A tryptophan, the only one in the target, sits on a helix at the binding site of this protein-L-isoaspartate O-methyltransferase from Pseudonocardia. Its large indole ring shares the site with nonpolar strand residues and with loops bearing serine, threonine and charged side chains.

Target sequence: MSDAADATTPRADLVARLRTQGITDGRVLDAVGRVPRERFVATGDESRAHDDTALAIGRGQTISSPWIVAASIDALQVGPDARVLEVGTGSGYAAAVLAKCVGEVVTVERDAVLAEDARDLLRDLSPGVRVLTGDGVTAGAGFGPFDGIVVTAMAYREIPPELIEQLAPGGSLVCPVGDDRSGSLVRYRDGETVDLAPVSFVPLVRGTDG

Starting design, a minibinder of 70 residues: LSEEDERVAEEIFRQLIEAAKRQGVDVASSLNPLKQMAFELNAEDPRRADRIYARLREMLEEEVAREQQQ

In silico complex, binder last:
């Protein structure tokens, strides 16, 4: 049976686990099942790529766990034609997942080395994704407004107002908010904020000094 | 579990419990967030992160049990 490996593959097992953990959006689950996460992890970590854990990718950054990636995108509640901004490209994994869920993805990374590495991978794996190098809070504004914004670094005490200004009418924003590395993942829409989960992320750093 | 690892687990757990109390959420629902925090904060050493997560699960079970007895 040529498909026995697919039924037992680590990626299929990951999708099944995410479903039991409350991820119900079929587009998100399908995307996780199709994006080769092993291409986005550091050399030598491929055997852990589909474990539901964060992994270091160098330069003080991580590839976030599949669960938090899926939960953040699921929480946006956007349609398949949506234009979405990601703040904090990192490895490019979440951008690749988004690209299979929505119509247009713009992703911003302040670290020029990470941005170029992600751009190279996404050119091959999700060629429609636009990778910008710059301040995550402002660099994407010219490509807005956005139906959804997902932030993958901890915003200090508040959602940056500049990101809210980039939302289209009725658009949603999912962002970790807290002090230093501890806080809450929140969703903002139409002036209302809902707490979704306690989380940890690296801090959101303004500017491009690196 | 080394003394250093125990200290790291206690700090993560304390931060999560404080956050859950500030937000008024049930600490029993915190398993996925605990895992996320353990691996994010220890991403450079996945085996350490595994050990810390295992300890955090025990601490959560103990906390849930304590709250149900009160």
């Amino acid at each position: 049976m040529s498909d026995a490996a697919d039924a037992t593959t680590p990626r299929a097992d990951l999708v099944a686990r995410l479903r039991t953990q409350g991820i119900t959006d079929g587009r998100v689950l399908d995307a996780v099942g199709r994006v080769p996460r092993e291409r986005f992890v550091a050399t030598g970590d491929e055997s852990r790529a589909h474990d539901d854990t964060a992994l270091a990718i160098g330069r003080g950054q991580t590839i976030s766990s599949p669960w938090i990636v899926a939960a953040s995108i699921d929480a946006l509640q956007v349609g398949p034609d949506a234009r979405v901004l990601e703040v904090g490209t990192g490895s490019g994994y979440a951008a690749a997942v988004l690209a299979k869920c929505v119509g247009e993805v713009v992703t911003v990374e302040r670290d020029a080395v990470l941005a170029e590495d992600a751009r190279d991978l996404l050119r091959d794996l999700s060629p429609g994704v636009r990778v910008l190098t710059g301040d995550g809070v402002t660099a994407g504004a010219g490509f807005g407004p956005f139906d959804g914004i997902v932030v993958t670094a901890m915003a200090y005490r508040e959602i940056p107002p500049e990101l809210i200004e980039q939302l289209a009418p009725g658009g949603s924003l999912v962002c970790p908010v807290g002090d230093d590395r501890s806080g809450s993942l929140v969703r903002y829409r139409d002036g209302e904020t809902v707490d979704l989960a306690p989380v940890s992320f690296v801090p959101l750093v303004r500017g491009t000094d690196g | 579990l080394s003394e250093e690892d125990e200290r790291v687990a206690e700090e993560i757990f304390r931060q999560l419990i404080e956050a859950a109390k500030r937000q008024g959420v049930d600490v029993a629902s915190s398993l996925n967030p605990l895992k996320q925090m353990a691996f994010e904060l220890n991403a450079e050493d996945p085996r350490r992160a595994d050990r810390i997560y295992a300890r955090l699960r025990e601490m959560l079970e103990e906390e849930v049990a304590r709250e149900q007895q009160q």

All structures and binding outcomes here are computed, and none has been measured in an experiment.

In the starting model, the binder's helix 2 runs across the site, meeting target Trp67 and the stretch from Pro198 to Phe201. Helix 1 lies against the target strands bearing Ser184 and Asp195, and helix 3 reaches target Arg48. Each step makes a mutation in the binder and compares the variant with the reference, meaning the best design so far. The starting design is the first reference.

Modeling the first step, p.Gln36Ser, suggests much poorer binding to the target. Binder Gln36, on helix 2, rests against target Trp67, Ile68 and Val199 while forming a hydrogen bond to the backbone of Ser200. The serine variant cannot be placed reliably on the target. Serine is polar too, but is probably too short to cover the nonpolar patch and reach that backbone.

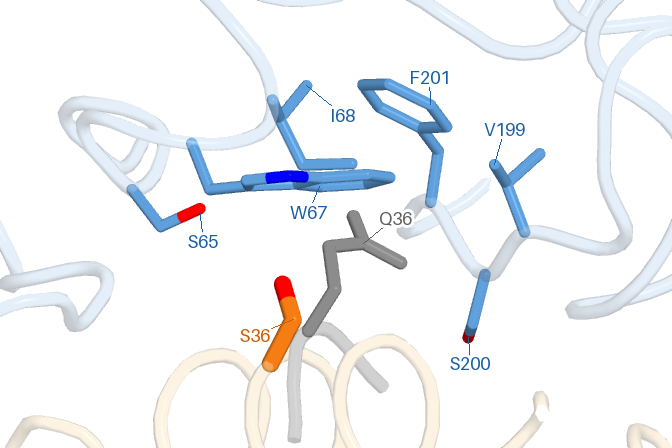
The site of p.Gln36Ser, with the old side chain in gray, the new one in orange, and target residues including Trp67, Ile68, Val199 and Ser200 in blue. These views use one predicted model apiece and draw its polar contacts as dashes; the description keeps to bonds found in a majority of the models.

With p.Gln23Glu, the binder is predicted to hold the target far more loosely. Gln23, on helix 1, hydrogen-bonds to target Ser184 and lies against Asp195. The variant has no dependable bound model, so we must reason from the reference. Glutamate keeps the shape of glutamine but brings a negative charge close to an aspartate, which makes repulsion a plausible cause.

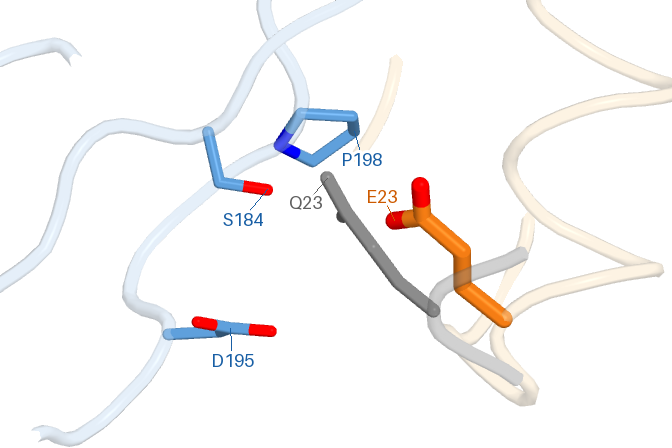
p.Gln23Glu beside target Ser184, Asp195 and Pro198.

The computed affinity with p.Phe39Met trails that of the reference by a wide margin. Phe39 of helix 2 leans on Thr53 in a target loop, and with methionine the binder's position becomes uncertain. Both side chains are hydrophobic, so the flat, rigid face of the ring may be what suits this threonine.

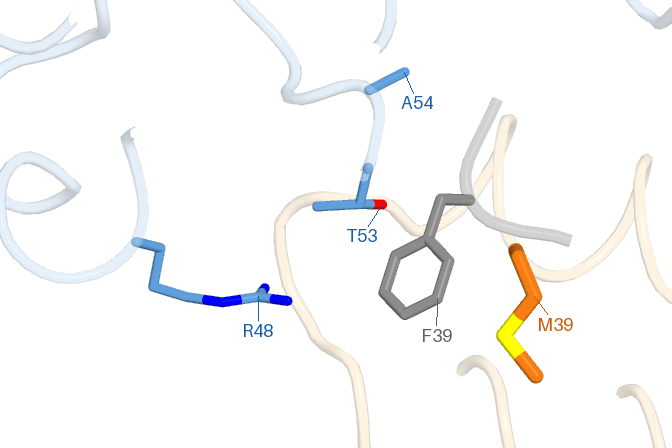
p.Phe39Met with target Arg48, Thr53 and Ala54.

Of the reference and the p.Pro33Trp variant, the better predicted binder is the reference, although the gap is smaller than in the preceding steps. Pro33, early in helix 2, fits against target Trp67 and Pro198. No clear binding arrangement emerges for the variant. A bulky indole probably fits poorly where a compact ring lets the helix approach closely.

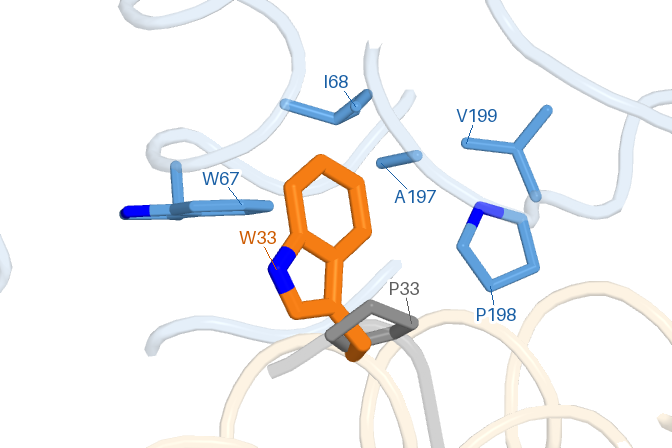
p.Pro33Trp among target Trp67, Ile68, Pro198 and Val199.

For p.Met37His, the prediction is strongly unfavorable. Met37 extends from helix 2 onto target Val199 and Ser200, where a strand gives way to a loop. With histidine the complex is poorly defined. A rigid, polar ring is presumably a weak substitute for a flexible nonpolar chain that can follow this surface.

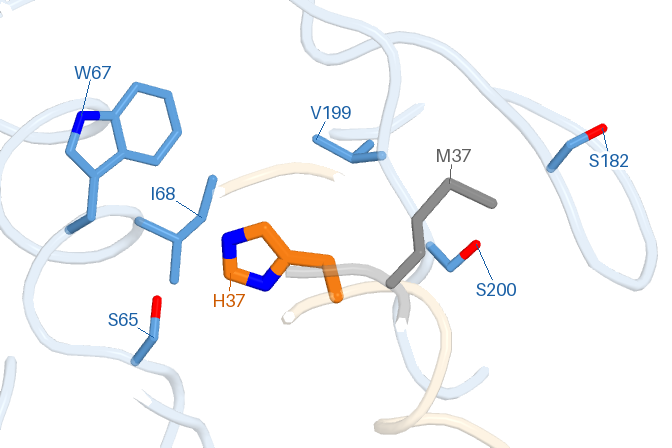
p.Met37His near target Trp67, Ser182, Val199 and Ser200.

After p.Phe39Gln, modeled binding deteriorates sharply. The ring that covers target Thr53 is removed again, and no trustworthy set of contacts replaces it. Since both a polar and a nonpolar flexible chain fare badly, the loss of aromatic shape is a likelier explanation than polarity alone.

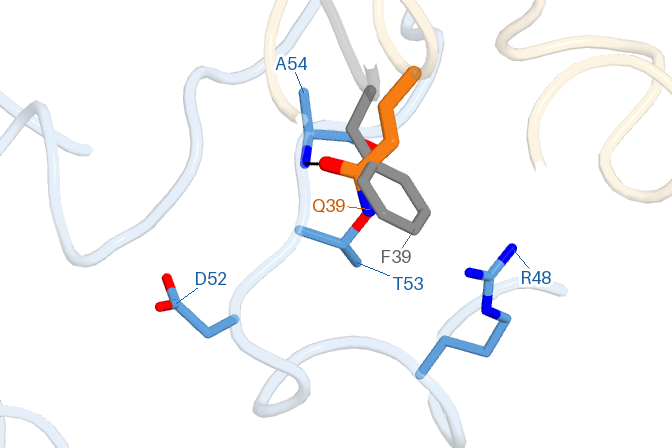
p.Phe39Gln with target Arg48, Asp52, Thr53 and Ala54.

The calculation for p.Gln36Val points to much weaker binding. Valine might seem a good partner for target Trp67, Ile68 and Val199, yet the variant finds no convincing place on the target. Its short, branched side chain cannot make the hydrogen bond to the Ser200 backbone, and it is also less favorable in a helix. Either could contribute.

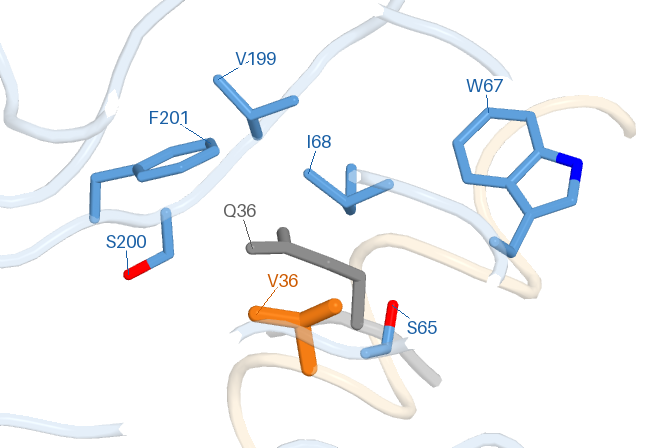
p.Gln36Val among target Trp67, Ile68, Val199 and Ser200.

Carrying p.Glu40Trp, the binder is expected to bind far more loosely. Glu40, on helix 2, hydrogen-bonds to target Thr62 and also lies against Ser200 and Phe201. How the variant would dock is unresolved. Tryptophan cannot accept a hydrogen bond as a carboxylate does, and it may be too large for the space.

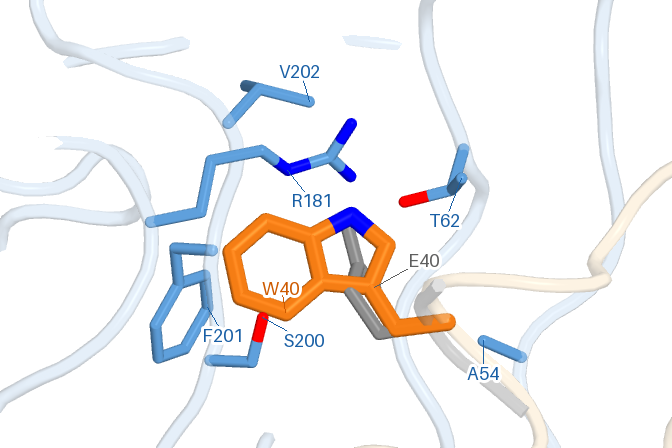
p.Glu40Trp overlaid on the reference pose, with target Thr62, Ser200 and Phe201.

The affinity predicted for p.Gln36Ile falls far below that of the reference. Isoleucine offers target Trp67 and Ile68 more nonpolar surface than valine does, but again no reliable complex results. Taken together, serine, valine and isoleucine suggest that binder position 36 needs both length and a polar tip able to reach the backbone of target Ser200.

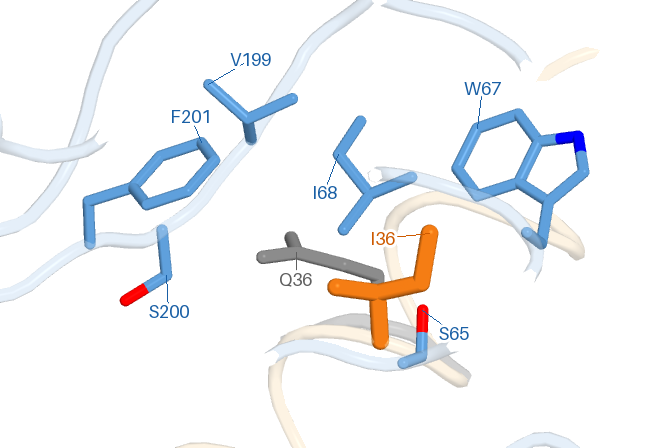
p.Gln36Ile overlaid on the reference pose, with target Trp67, Ile68, Val199 and Ser200.

Between the reference and the p.Ala43Gly variant, the model favors the reference by far. Ala43, in the loop after helix 2, touches Ala56 on a target strand, whereas the glycine variant's contacts cannot be assigned with confidence. Deleting a methyl group removes nonpolar contact and frees the backbone, and both effects may matter here.

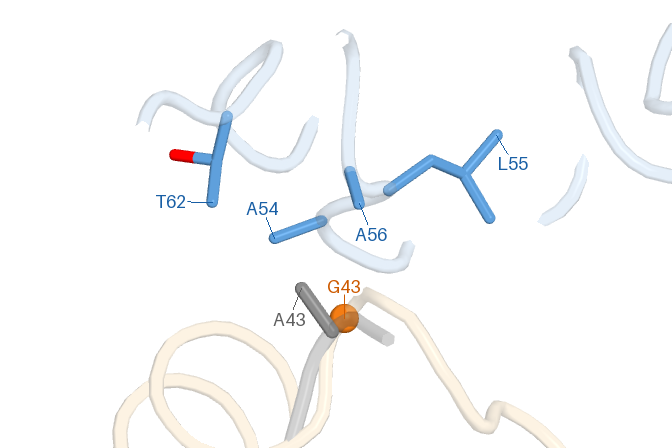
p.Ala43Gly overlaid on the reference pose, with target Ala54, Leu55, Ala56 and Thr62.

The computed effect of p.Glu40Lys is highly unfavorable. Lysine replaces the carboxylate that bonds to target Thr62 with a positive group in the neighborhood of target Arg181, and the binding geometry becomes uncertain. Repulsion may play a part, but neutral tryptophan also fares badly, so the simplest shared explanation is loss of the hydrogen bond acceptor.

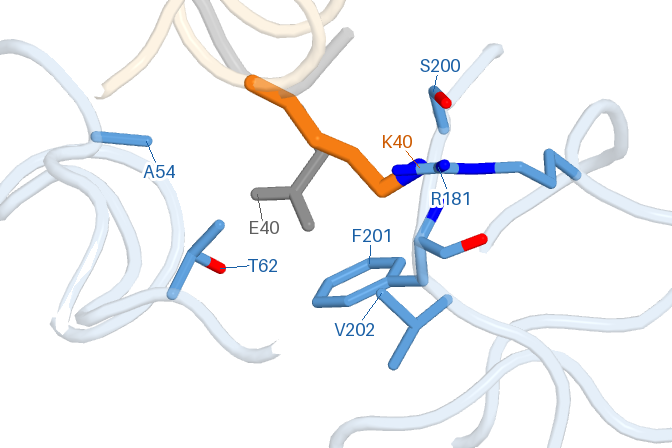
p.Glu40Lys overlaid on the reference pose, with target Thr62, Arg181, Ser200 and Phe201.

Predicted binding improves after p.Gln23Asn, and this variant becomes the reference. Shorter by one methylene, Asn23 gives up the hydrogen bond to target Ser184 and only grazes Asp195. These contacts do not explain the gain. They do suggest that the bond from position 23 is dispensable, which supports charge as the trouble with glutamate there.

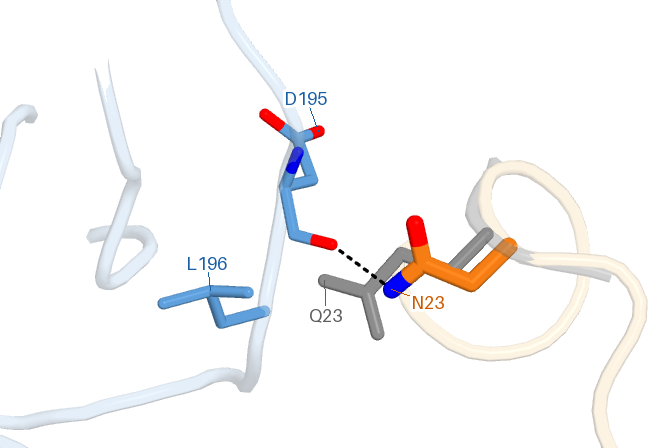
p.Gln23Asn near target Asp195 and Leu196, with the earlier binder overlaid on the variant's pose.

Modeling p.Lys35Arg on this new reference suggests much poorer binding. Lys35 of helix 2 makes only glancing contact with target Asp52 and Thr53, and the arginine variant lacks a well-defined bound position. The charge is conserved, and so light a contact gives no clear reason for so large a loss. Even a conservative mutation at the rim needs checking.

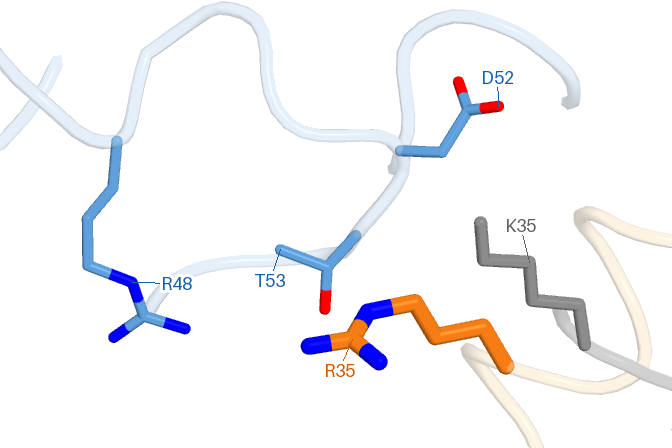
p.Lys35Arg beside target Arg48, Asp52 and Thr53.

With p.Ala19Trp, the binder is predicted to grip the target more tightly. Ala19, on helix 1, reaches only target Pro198. Trp19 keeps that contact, spreads along the strand over Asp195, Leu196 and Ala197, and hydrogen-bonds to Ser184, the former partner of binder Gln23. The indole probably suits this spot because it combines a broad face for covering the strand with an NH for bonding. The mutation joins Asn23 in the reference.

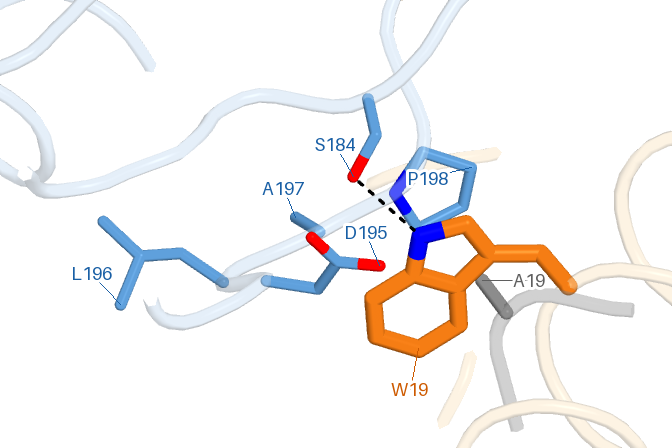
p.Ala19Trp with target Ser184 and the stretch from Asp195 to Pro198.

The expected affinity with p.Met37Leu lags far behind that of the reference. In the current model, binder Met37 contacts target Pro198 as well as Val199 and Ser200, while the leucine variant cannot be positioned with any certainty. Leucine is similarly hydrophobic and comfortable in a helix, so its branching and shorter reach are the likely problems.

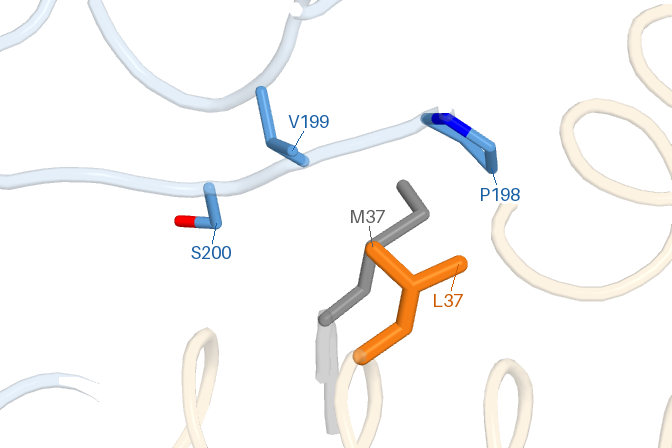
p.Met37Leu against target Pro198, Val199 and Ser200.

Of the reference and the p.Met37Tyr variant, the reference is by far the better predicted binder. Tyrosine has ample reach, yet yields no credible fit against the target surface from Pro198 to Ser200. Histidine, leucine and tyrosine differ widely in polarity, but all are broader than methionine, which suggests that the space calls for a slender, flexible chain.

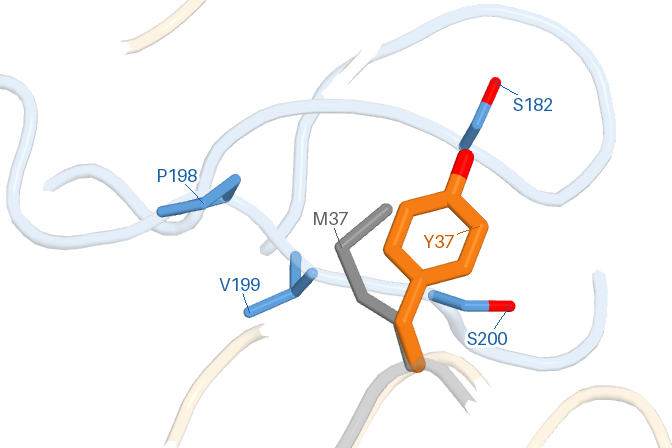
p.Met37Tyr with target Ser182, Pro198, Val199 and Ser200.

For p.Leu16Val, the predicted effect on binding is favorable. In the reference, Leu16 of helix 1 merely brushes target Pro198, whereas Val16 settles against it. One helical turn away, binder Trp19 gains a hydrogen bond to target Asp195. The smaller side chain may let the helix and its tryptophan sit better on the strand. Val16 is carried forward in the reference.

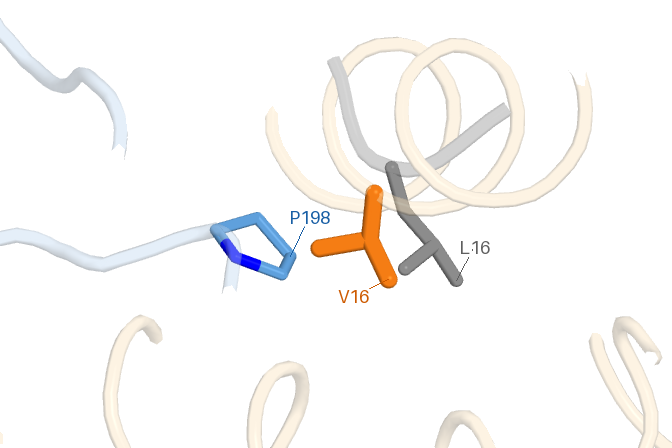
p.Leu16Val next to target Pro198.

After p.Arg47Glu, computed binding remains comparable, and the reference is kept. Neither arginine nor glutamate at this helix 3 position makes lasting contact with the target, which probably explains why a charge reversal is tolerated. Elsewhere, binder Leu41 picks up contact with target Arg181, and binder Glu44 with target Ala56, without evident benefit.

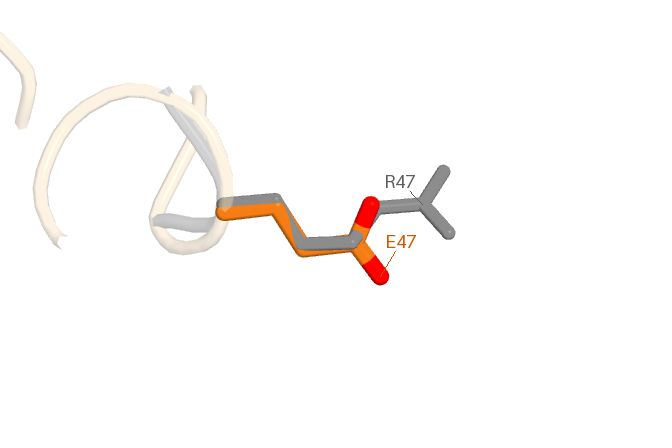
p.Arg47Glu, with no target residue near enough to be drawn.

The best design of the series is p.Leu16Val+p.Ala19Trp+p.Gln23Asn. It is predicted to bind far better than the starting design, and its interface is modeled with confidence.

Final sequence: LSEEDERVAEEIFRQVIEWAKRNGVDVASSLNPLKQMAFELNAEDPRRADRIYARLREMLEEEVAREQQQ

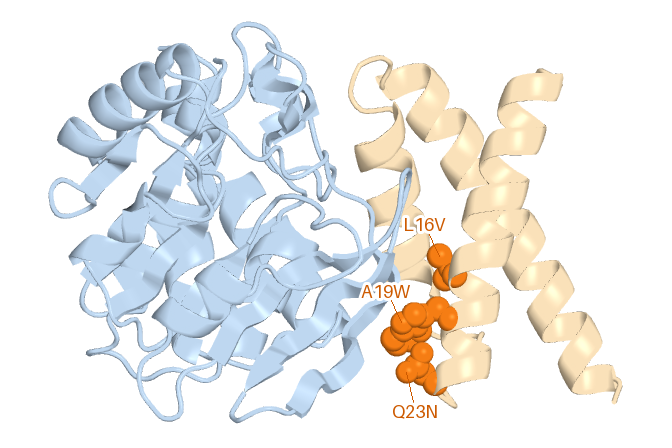
The whole final complex, with the target in pale blue, the binder in pale orange, and side chains that differ from the start as orange spheres.

Against this target, the predictions favor a binder whose helix 2 carries the interface with closely matched side chains. Position 36 calls for glutamine, which spans target Trp67, Ile68 and Val199 and bonds to the Ser200 backbone. Position 37 calls for unbranched methionine along target Pro198 to Ser200, position 39 for a phenyl ring on Thr53, and position 40 for a carboxylate at Thr62. Compact Pro33 and the methyl of loop residue Ala43 flank these binder positions. Binder Asn32 also hydrogen-bonds to target Gln21, Leu41 touches target Ser200, and Asp50 forms a salt bridge with target Arg48, although no step tests their importance.

On helix 1, the predictions favor a broad tryptophan at position 19 over the target strand from Asp195 to Pro198, together with a small nonpolar valine at 16 and a short, neutral asparagine at 23. They argue against a negative charge facing target Asp195, bulk at binder position 33, arginine at 35, short or branched residues at 36, rings or branches at 37, flexible chains at 39, loss of the carboxylate at 40, and glycine at 43.